Q: The target is a META domain-containing protein from Paracoccus, with this sequence: MRCSDLAKLAAVTFIAGCAPVAAPPLDGSYRLAGIDGAPIAGTANLQIDGATLSGHGPCNRFHAQNLSQWPQIDLTAIASTRRLCVQDGGEAAFLAALGQVETARRTRDVLTLSGPDHILRFTAE

The starting minibinder is: GFAKYLKNGSVAIFELDPNGTHIKVTAKTKDDILVAIDSADLSADQKERLRNGKFSKNKDGNWYVQI

Modelled complex:
């Protein structure tokens, strides 16, 4: 724990002795590469902006909030629009799997979101 | 309408009329409906009325409740 917040006169008041452990810098834009090693028929993207997780599946926009601290994940139920789609393109499987993820890991440009039943892999854009 | 994708991998479908006076929630189980209601962007009154509504099963085997 670093308690350096009061070392500077009135310049900044930070959390005394309890600076948050820096979350990995996962903020950014990503494109889905696959679920459990296989692509979906459509395309999907994901944006992470602090606690906000959002994006666009093959057909619909979606969003959720991470109630935990990255790289740990505890999402609110993912809200999705319901556009009429001729072809799902794998959207239902993608959003169902995404709703279950529990941890994140990023290695270079590859973001991996892992849940109890599925692993989603994304490439940074 | 909108969908809610739950942590257990299920989905709940919310159907609202344009006036917001009629709301129908459909999911595979009653519990899925209740979980989905908790996270929904609805008023406390709407959530309470849904929770206390009549849960019925349709021909597809899905449950629903409406107000």
């Amino acid at each position: 724990m670093r308690c350096s917040d009061l070392a500077k006169l009135a310049a900044v008041t930070f959390i005394a002795g309890c600076a948050p452990v820096a979350a990995p810098p996962l903020d950014g834009s990503y494109r889905l590469a696959g679920i459990d090693g296989a692509p979906i028929a459509g395309t999907a993207n994901l944006q992470i902006d602090g606690a906000t997780l959002s994006g666009h599946g093959p057909c619909n926009r979606f969003h959720a909030q991470n109630l935990s601290q990255w790289p740990q994940i505890d999402l609110t139920a993912i809200a999705s629009t319901r556009r009429l789609c001729v072809q799902d393109g794998g959207e239902a499987a993608f959003l169902a799997a995404l709703g279950q993820v529990e941890t994140a890991r990023r290695t270079r440009d590859v973001l991996t979101l892992s849940g109890p039943d599925h692993i989603l892999r994304f490439t940074a854009e | 309408g909108f969908a809610k994708y739950l942590k257990n991998g299920s989905v709940a479908i919310f159907e609202l009329d344009p006036n917001g006076t009629h709301i129908k929630v459909t999911a595979k189980t009653k519990d899925d409906i209740l979980v989905a209601i908790d996270s929904a962007d609805l008023s406390a009154d709407q959530k309470e009325r849904l929770r206390n509504g009549k849960f019925s099963k349709n021909k597809d085997g899905n449950w629903y409740v409406q107000i």

A: All structures and effects described here are computed, with each outcome resting on a predicted rating of the interface rather than a measurement.

Q: What happens with F2G/A3Y/K7R in the binder?

A: This variant is strongly disfavored by the calculation and has no reliable docked structure. In the starting design, F2 only grazes the target, while A3 forms a backbone hydrogen bond with target S80 and rests against target R82. Binder K7, in a loop, makes a salt bridge with target D74 and a hydrogen bond involving backbone with target Q100. Tyrosine may crowd the space alanine occupies, but the three effects cannot be separated.

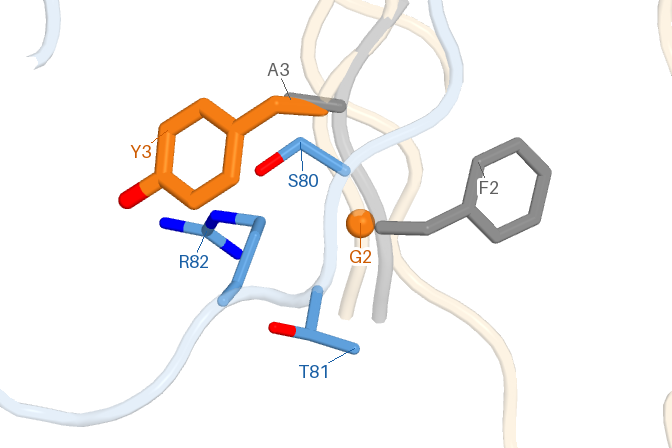
Binder A3Y and F2G, overlaid on the earlier pose near target S80, T81 and R82, with old side chains gray, new ones orange and target residues blue. Dashes in these pictures mark polar contacts in a single prediction; the discussion ignores those that don't recur across predictions.

Q: What about K4I/E15D?

A: It ranks better and becomes the parent sequence, the design that further variants build on. In the binder's first strand, I4 covers target A77 and A79 as lysine did, and a nonpolar, strand-loving side chain plausibly suits those alanines. In the second strand, E15 hardly reached target R82, whereas the shorter D15 forms a salt bridge with it. Either change could be responsible. The gain comes although binder Y5 loses contact with target A96 and binder K7 loses its bond to target Q100.

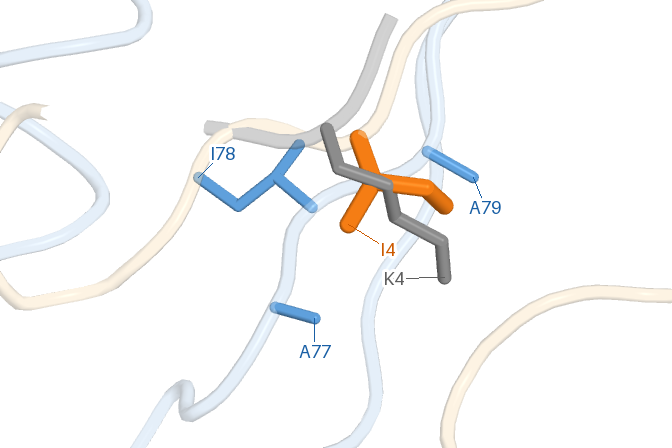
Binder K4I beside target A77, I78 and A79.

Q: What does Y5W do?

A: Tryptophan is superior by the score and is carried forward. Tyrosine, in the binder's first strand, made a backbone hydrogen bond with target I78 and lay against target S80 and L95. W5 keeps the backbone bond and the L95 contact, adds packing against target I78 and A92, and hydrogen bonds to S80. The larger ring probably fills the mostly nonpolar space between the target's strand and helix more completely.

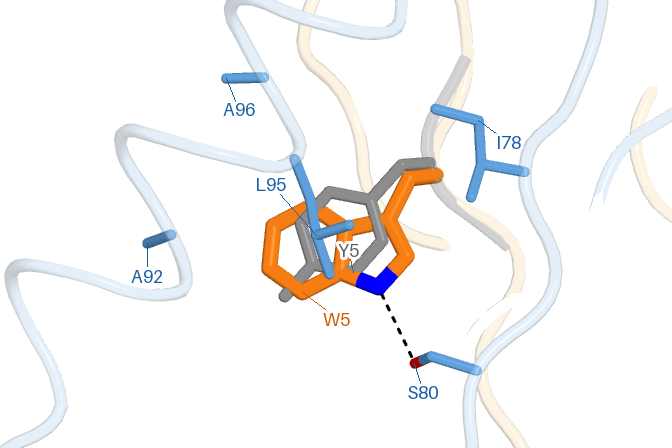
Binder Y5W with target I78, S80, A92, L95 and A96.

Q: How does K28P/I33A/N58D fare?

A: It scores above the parent sequence, and all three substitutions are kept. They lie in a binder loop, the first helix and the fourth strand, respectively, and none makes lasting contact with the target before or after. Proline might stiffen its loop, but the contacts do not explain the gain.

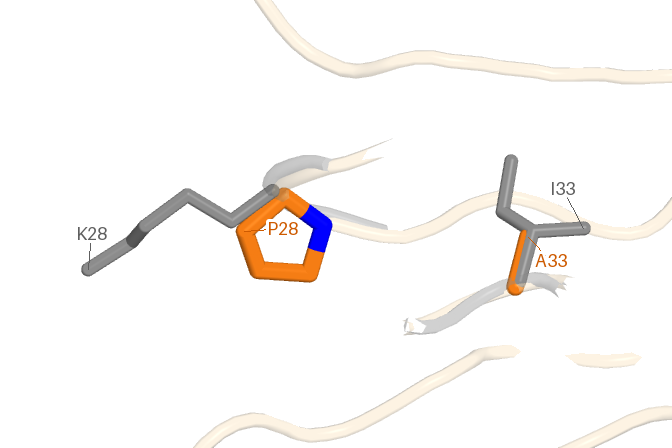
Binder K28P and I33A, with no target residue close enough to draw.

Q: And S56E?

A: The substitution is predicted to be tolerated, with no clear change, so the parent sequence keeps serine. Neither side chain at this position in the binder's fourth strand engages the target, which likely leaves the added charge little to act on.

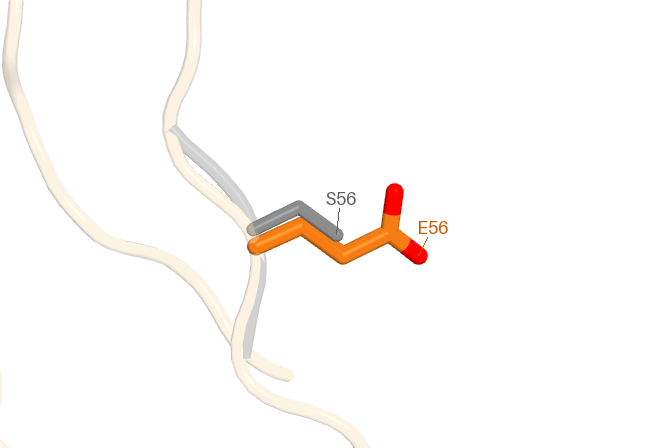
Binder S56E, with no target residue within drawing distance.

Q: What is the effect of F2L?

A: Leucine ranks worse, and F2 stays. Both residues, near the start of the binder's first strand, just brush target S80 and R82. The aromatic ring may help support the strand, though the contacts themselves offer no explanation.

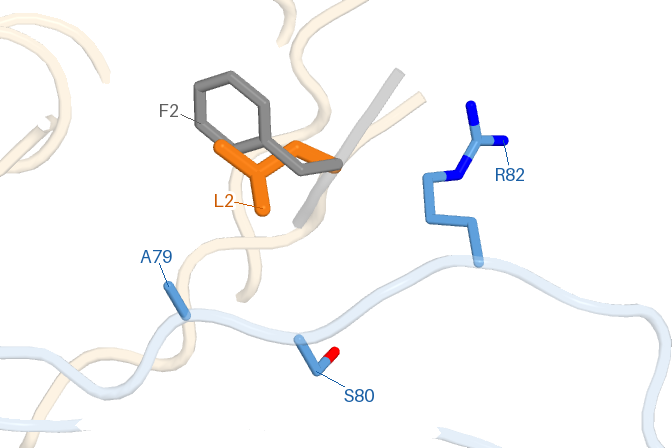
Binder F2L near target A79, S80 and R82.

Q: How does I4L compare?

A: It scores about level with the parent sequence, which retains isoleucine. Binder L4 sits against target A77 and A79 just as I4 does. These two alanines seem to accept either shape of nonpolar side chain at this size.

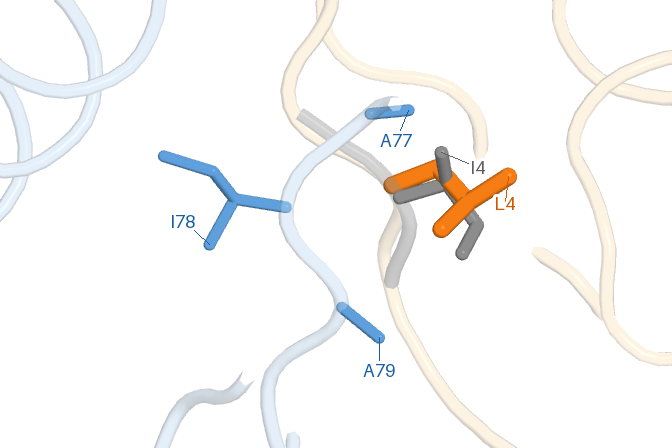
Binder I4L alongside target A77, I78 and A79.

Q: What comes of W5A/K7Y/S39N?

A: The combination is predicted to be very damaging, and its placement on the target is uncertain. Alanine removes the binder's W5 ring, which packs against target I78, A92 and L95. Tyrosine cannot replace the salt bridge from binder K7 to target D74; in the current parent sequence, K7 also has its bond to target Q100 back. S39, in the binder's first helix, only skims target T76 and A77. The first two losses are the likelier causes, though neither is isolated.

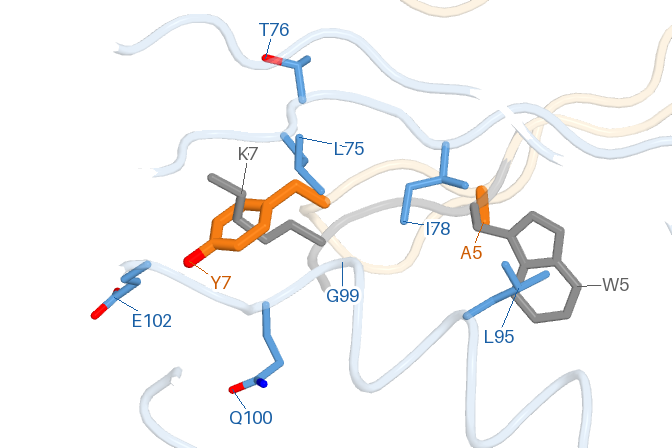
Binder K7Y and W5A near target L75, T76, I78, L95, G99 and Q100.

Q: What about I4V/L6K/K7I?

A: This variant scores far below the parent sequence, with no trustworthy binding arrangement. Valine offers target A77 and A79 less surface than binder I4 does. Lysine puts a charge into the binder's first strand at L6, which lightly touches target T76 and A77, and isoleucine removes the charge that binder K7 presents to target D74. Any of these could contribute.

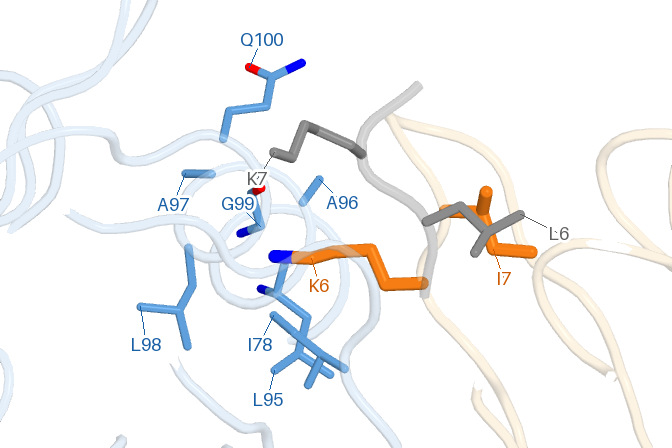
Binder K7I and L6K, overlaid on the earlier pose near target I78, L95, G99 and Q100.

Q: How is F2Y/A3D/D15P judged?

A: It is far inferior by the score, and the prediction cannot place it with confidence. Binder A3 and D15 both meet target R82 in the parent sequence. Proline removes the D15 salt bridge and lacks the backbone NH used in strand pairing. Aspartate at binder position 3 might seem a match for arginine, but it is a poor strand former at a site that pairs with target S80. The share due to F2Y, at the interface's margin, is unknown.

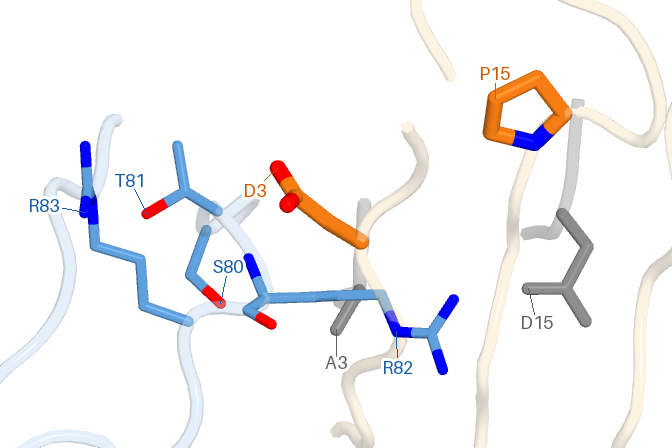
Binder A3D and D15P, overlaid on the earlier pose beside target S80, T81, R82 and R83.

Q: And F2W/L6S/D15Y?

A: The calculation heavily disfavors it and gives no dependable complex. Tyrosine at binder position 15 cannot form a salt bridge with target R82. Binder F2 and L6 have only glancing target contacts, so a bulkier ring at one and a small polar group at the other may instead disturb the binder's own packing.

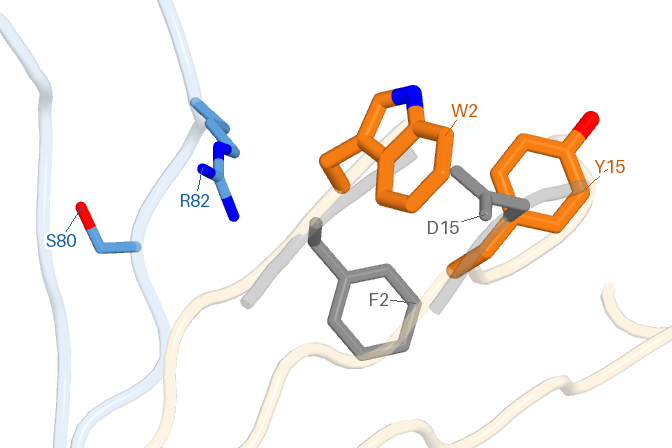
Binder F2W and D15Y with target S80 and R82.

Q: What happens with F2E/K7F/V35A?

A: It ranks much worse, without a well-defined position on the target. Phenylalanine at binder position 7 leaves target D74 without its lysine partner. The other substitutions strip nonpolar bulk from binder F2 and from V35, a first-helix residue that just reaches target T76. Both the interface and the fold could be affected.

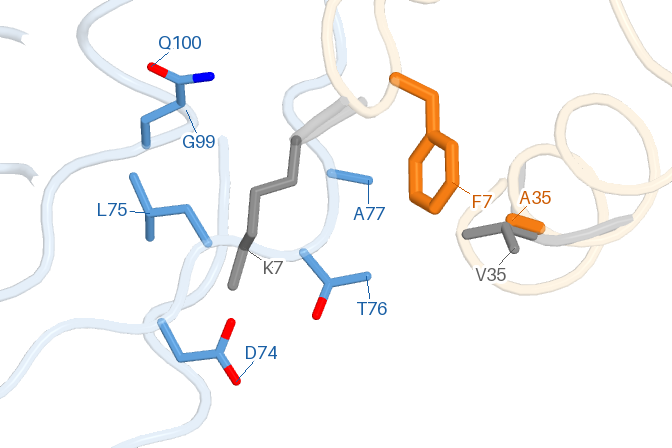
Binder K7F and V35A, overlaid on the earlier pose near target D74, T76, A77 and Q100.

Q: What does I4M/L6K give?

A: The pair is predicted to be severely damaging, and no convincing docked structure emerges even though binder K7 is intact. Methionine is still nonpolar, but more flexible than the isoleucine lying on target A77 and A79. L6K has now appeared in two variants with this outcome, suggesting that a charge suits that strand position poorly, although it has not been seen alone.

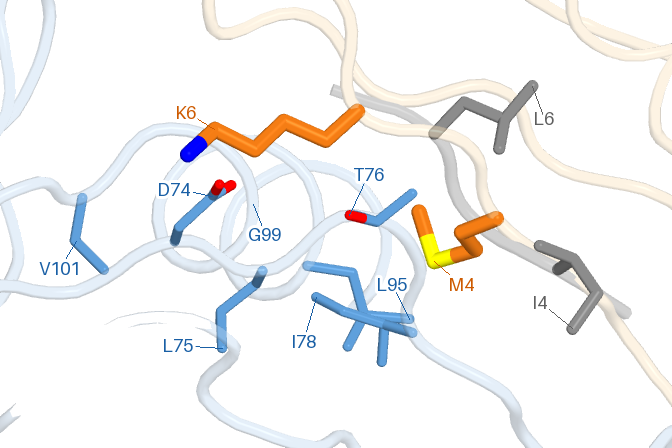
Binder I4M and L6K near target D74, L75, T76, I78 and L95.

Q: How about W5Y/Q46R/S56E?

A: This one scores below the parent sequence. Binder Y5 keeps the backbone bond to target I78 and touches target S80 and L95, but loses tryptophan's packing against I78 and A92 and its hydrogen bond to S80. Binder K7 trades its bond to target Q100 for a backbone pairing with target T76. Position 46, in the binder's second helix, and position 56 make no steady contact either way. Since S56E alone is neutral, the smaller ring is the leading suspect.

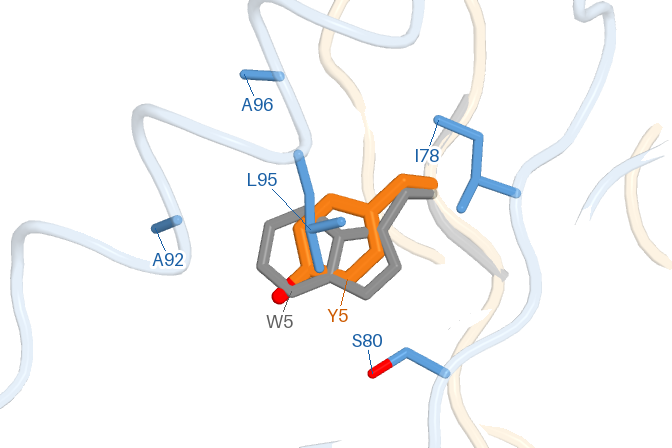
Binder W5Y among target I78, S80, A92, L95 and A96.

Q: What is the result for I4V/W5Y/L6V?

A: It is markedly inferior by the score. Three consecutive residues in the binder's first strand shrink, and each reaches less of the target. V4 keeps target A79 but loses A77, Y5 again gives up packing against target I78 and A92, and V6 grazes only target T76. Binder K7 also loses its bond to target Q100. Several small losses along one strand probably add up.

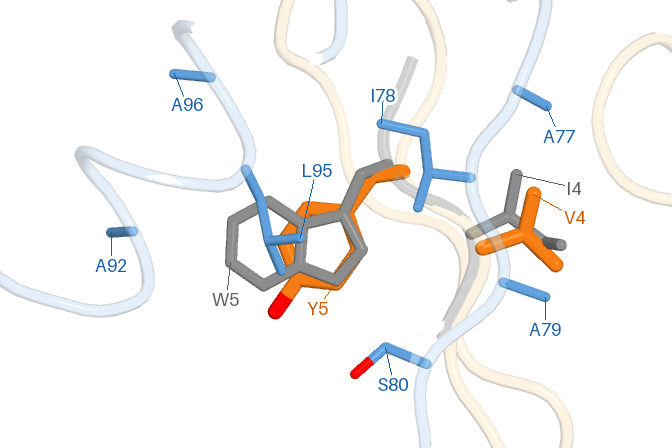
Binder W5Y and I4V with target A77, I78, A79, S80, A92 and L95.

Q: And K7Q/F14K?

A: The variant ranks far worse, and its binding position is unresolved. Glutamine can hydrogen bond, but lacks the charge binder K7 uses to pair with target D74. F14, in the binder's second strand, has only marginal contact with target R82; lysine there could repel the arginine or weaken the binder's fold.

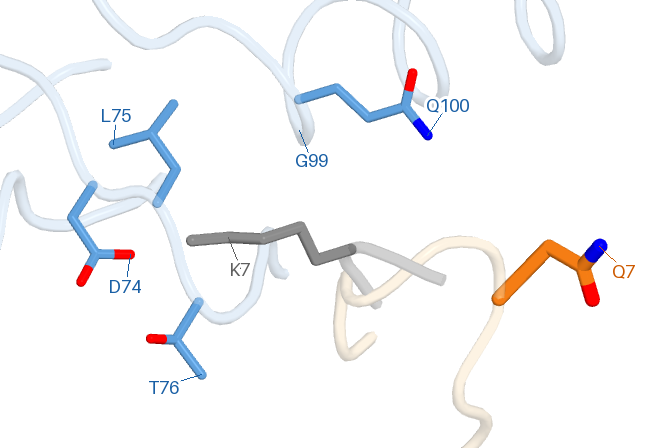
Binder K7Q, overlaid on the earlier pose near target D74, L75, T76, G99 and Q100.

Q: What does W5Y do alone?

A: Tyrosine is disfavored by the calculation, so W5 stays. Binder Y5 holds the backbone bond to target I78 and rests on target S80 and L95, but lacks the I78 and A92 packing and the S80 hydrogen bond. This mirrors the earlier Y5W result and supports the inference that the larger ring fits this site better.

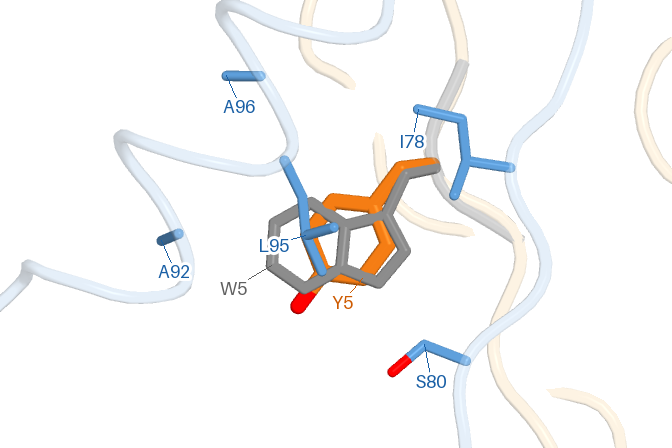
Binder W5Y next to target I78, S80, A92, L95 and A96.

Q: Which design is best overall?

A: The one carrying K4I/Y5W/E15D/K28P/I33A/N58D ranks far better than the start and has a confidently predicted interface. Its sequence is: GFAIWLKNGSVAIFDLDPNGTHIKVTAPTKDDALVAIDSADLSADQKERLRNGKFSKDKDGNWYVQI

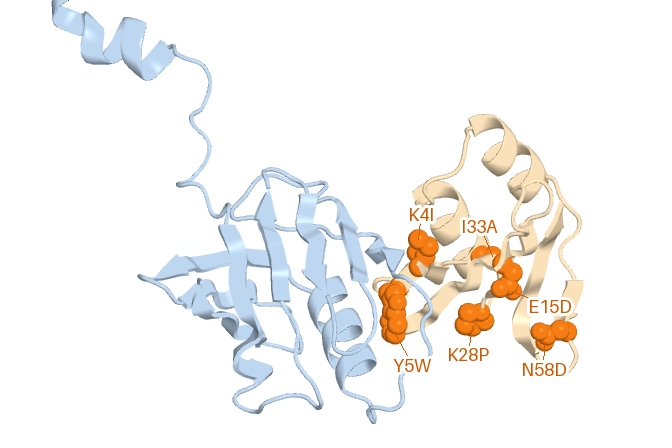
The final complex, with the target pale blue, the binder pale orange and side chains that differ from the start as orange spheres.

Q: What does this target want from a binder?

A: The predictions favor a strand that pairs with the target's own, through backbone bonds from binder A3 to target S80 and binder W5 to target I78. The clearest side-chain preference is tryptophan at binder position 5, reaching target I78, A92 and L95. Isoleucine or leucine serves at position 4, over target A77 and A79, and phenylalanine is preferred to leucine at position 2.

Charged pairs flank this patch. Binder K7 meets target D74, while binder D15 meets target R82, against which binder A3 and I13 also pack. The favored design keeps these residues, along with binder P28, A33 and D58 away from the interface.

The predictions argue against a smaller side chain at binder position 5. They also caution against replacing binder K7 or D15, putting bulk or charge at position 3, and making L6 or F14 polar, though those changes appear only in combinations and their individual costs remain uncertain.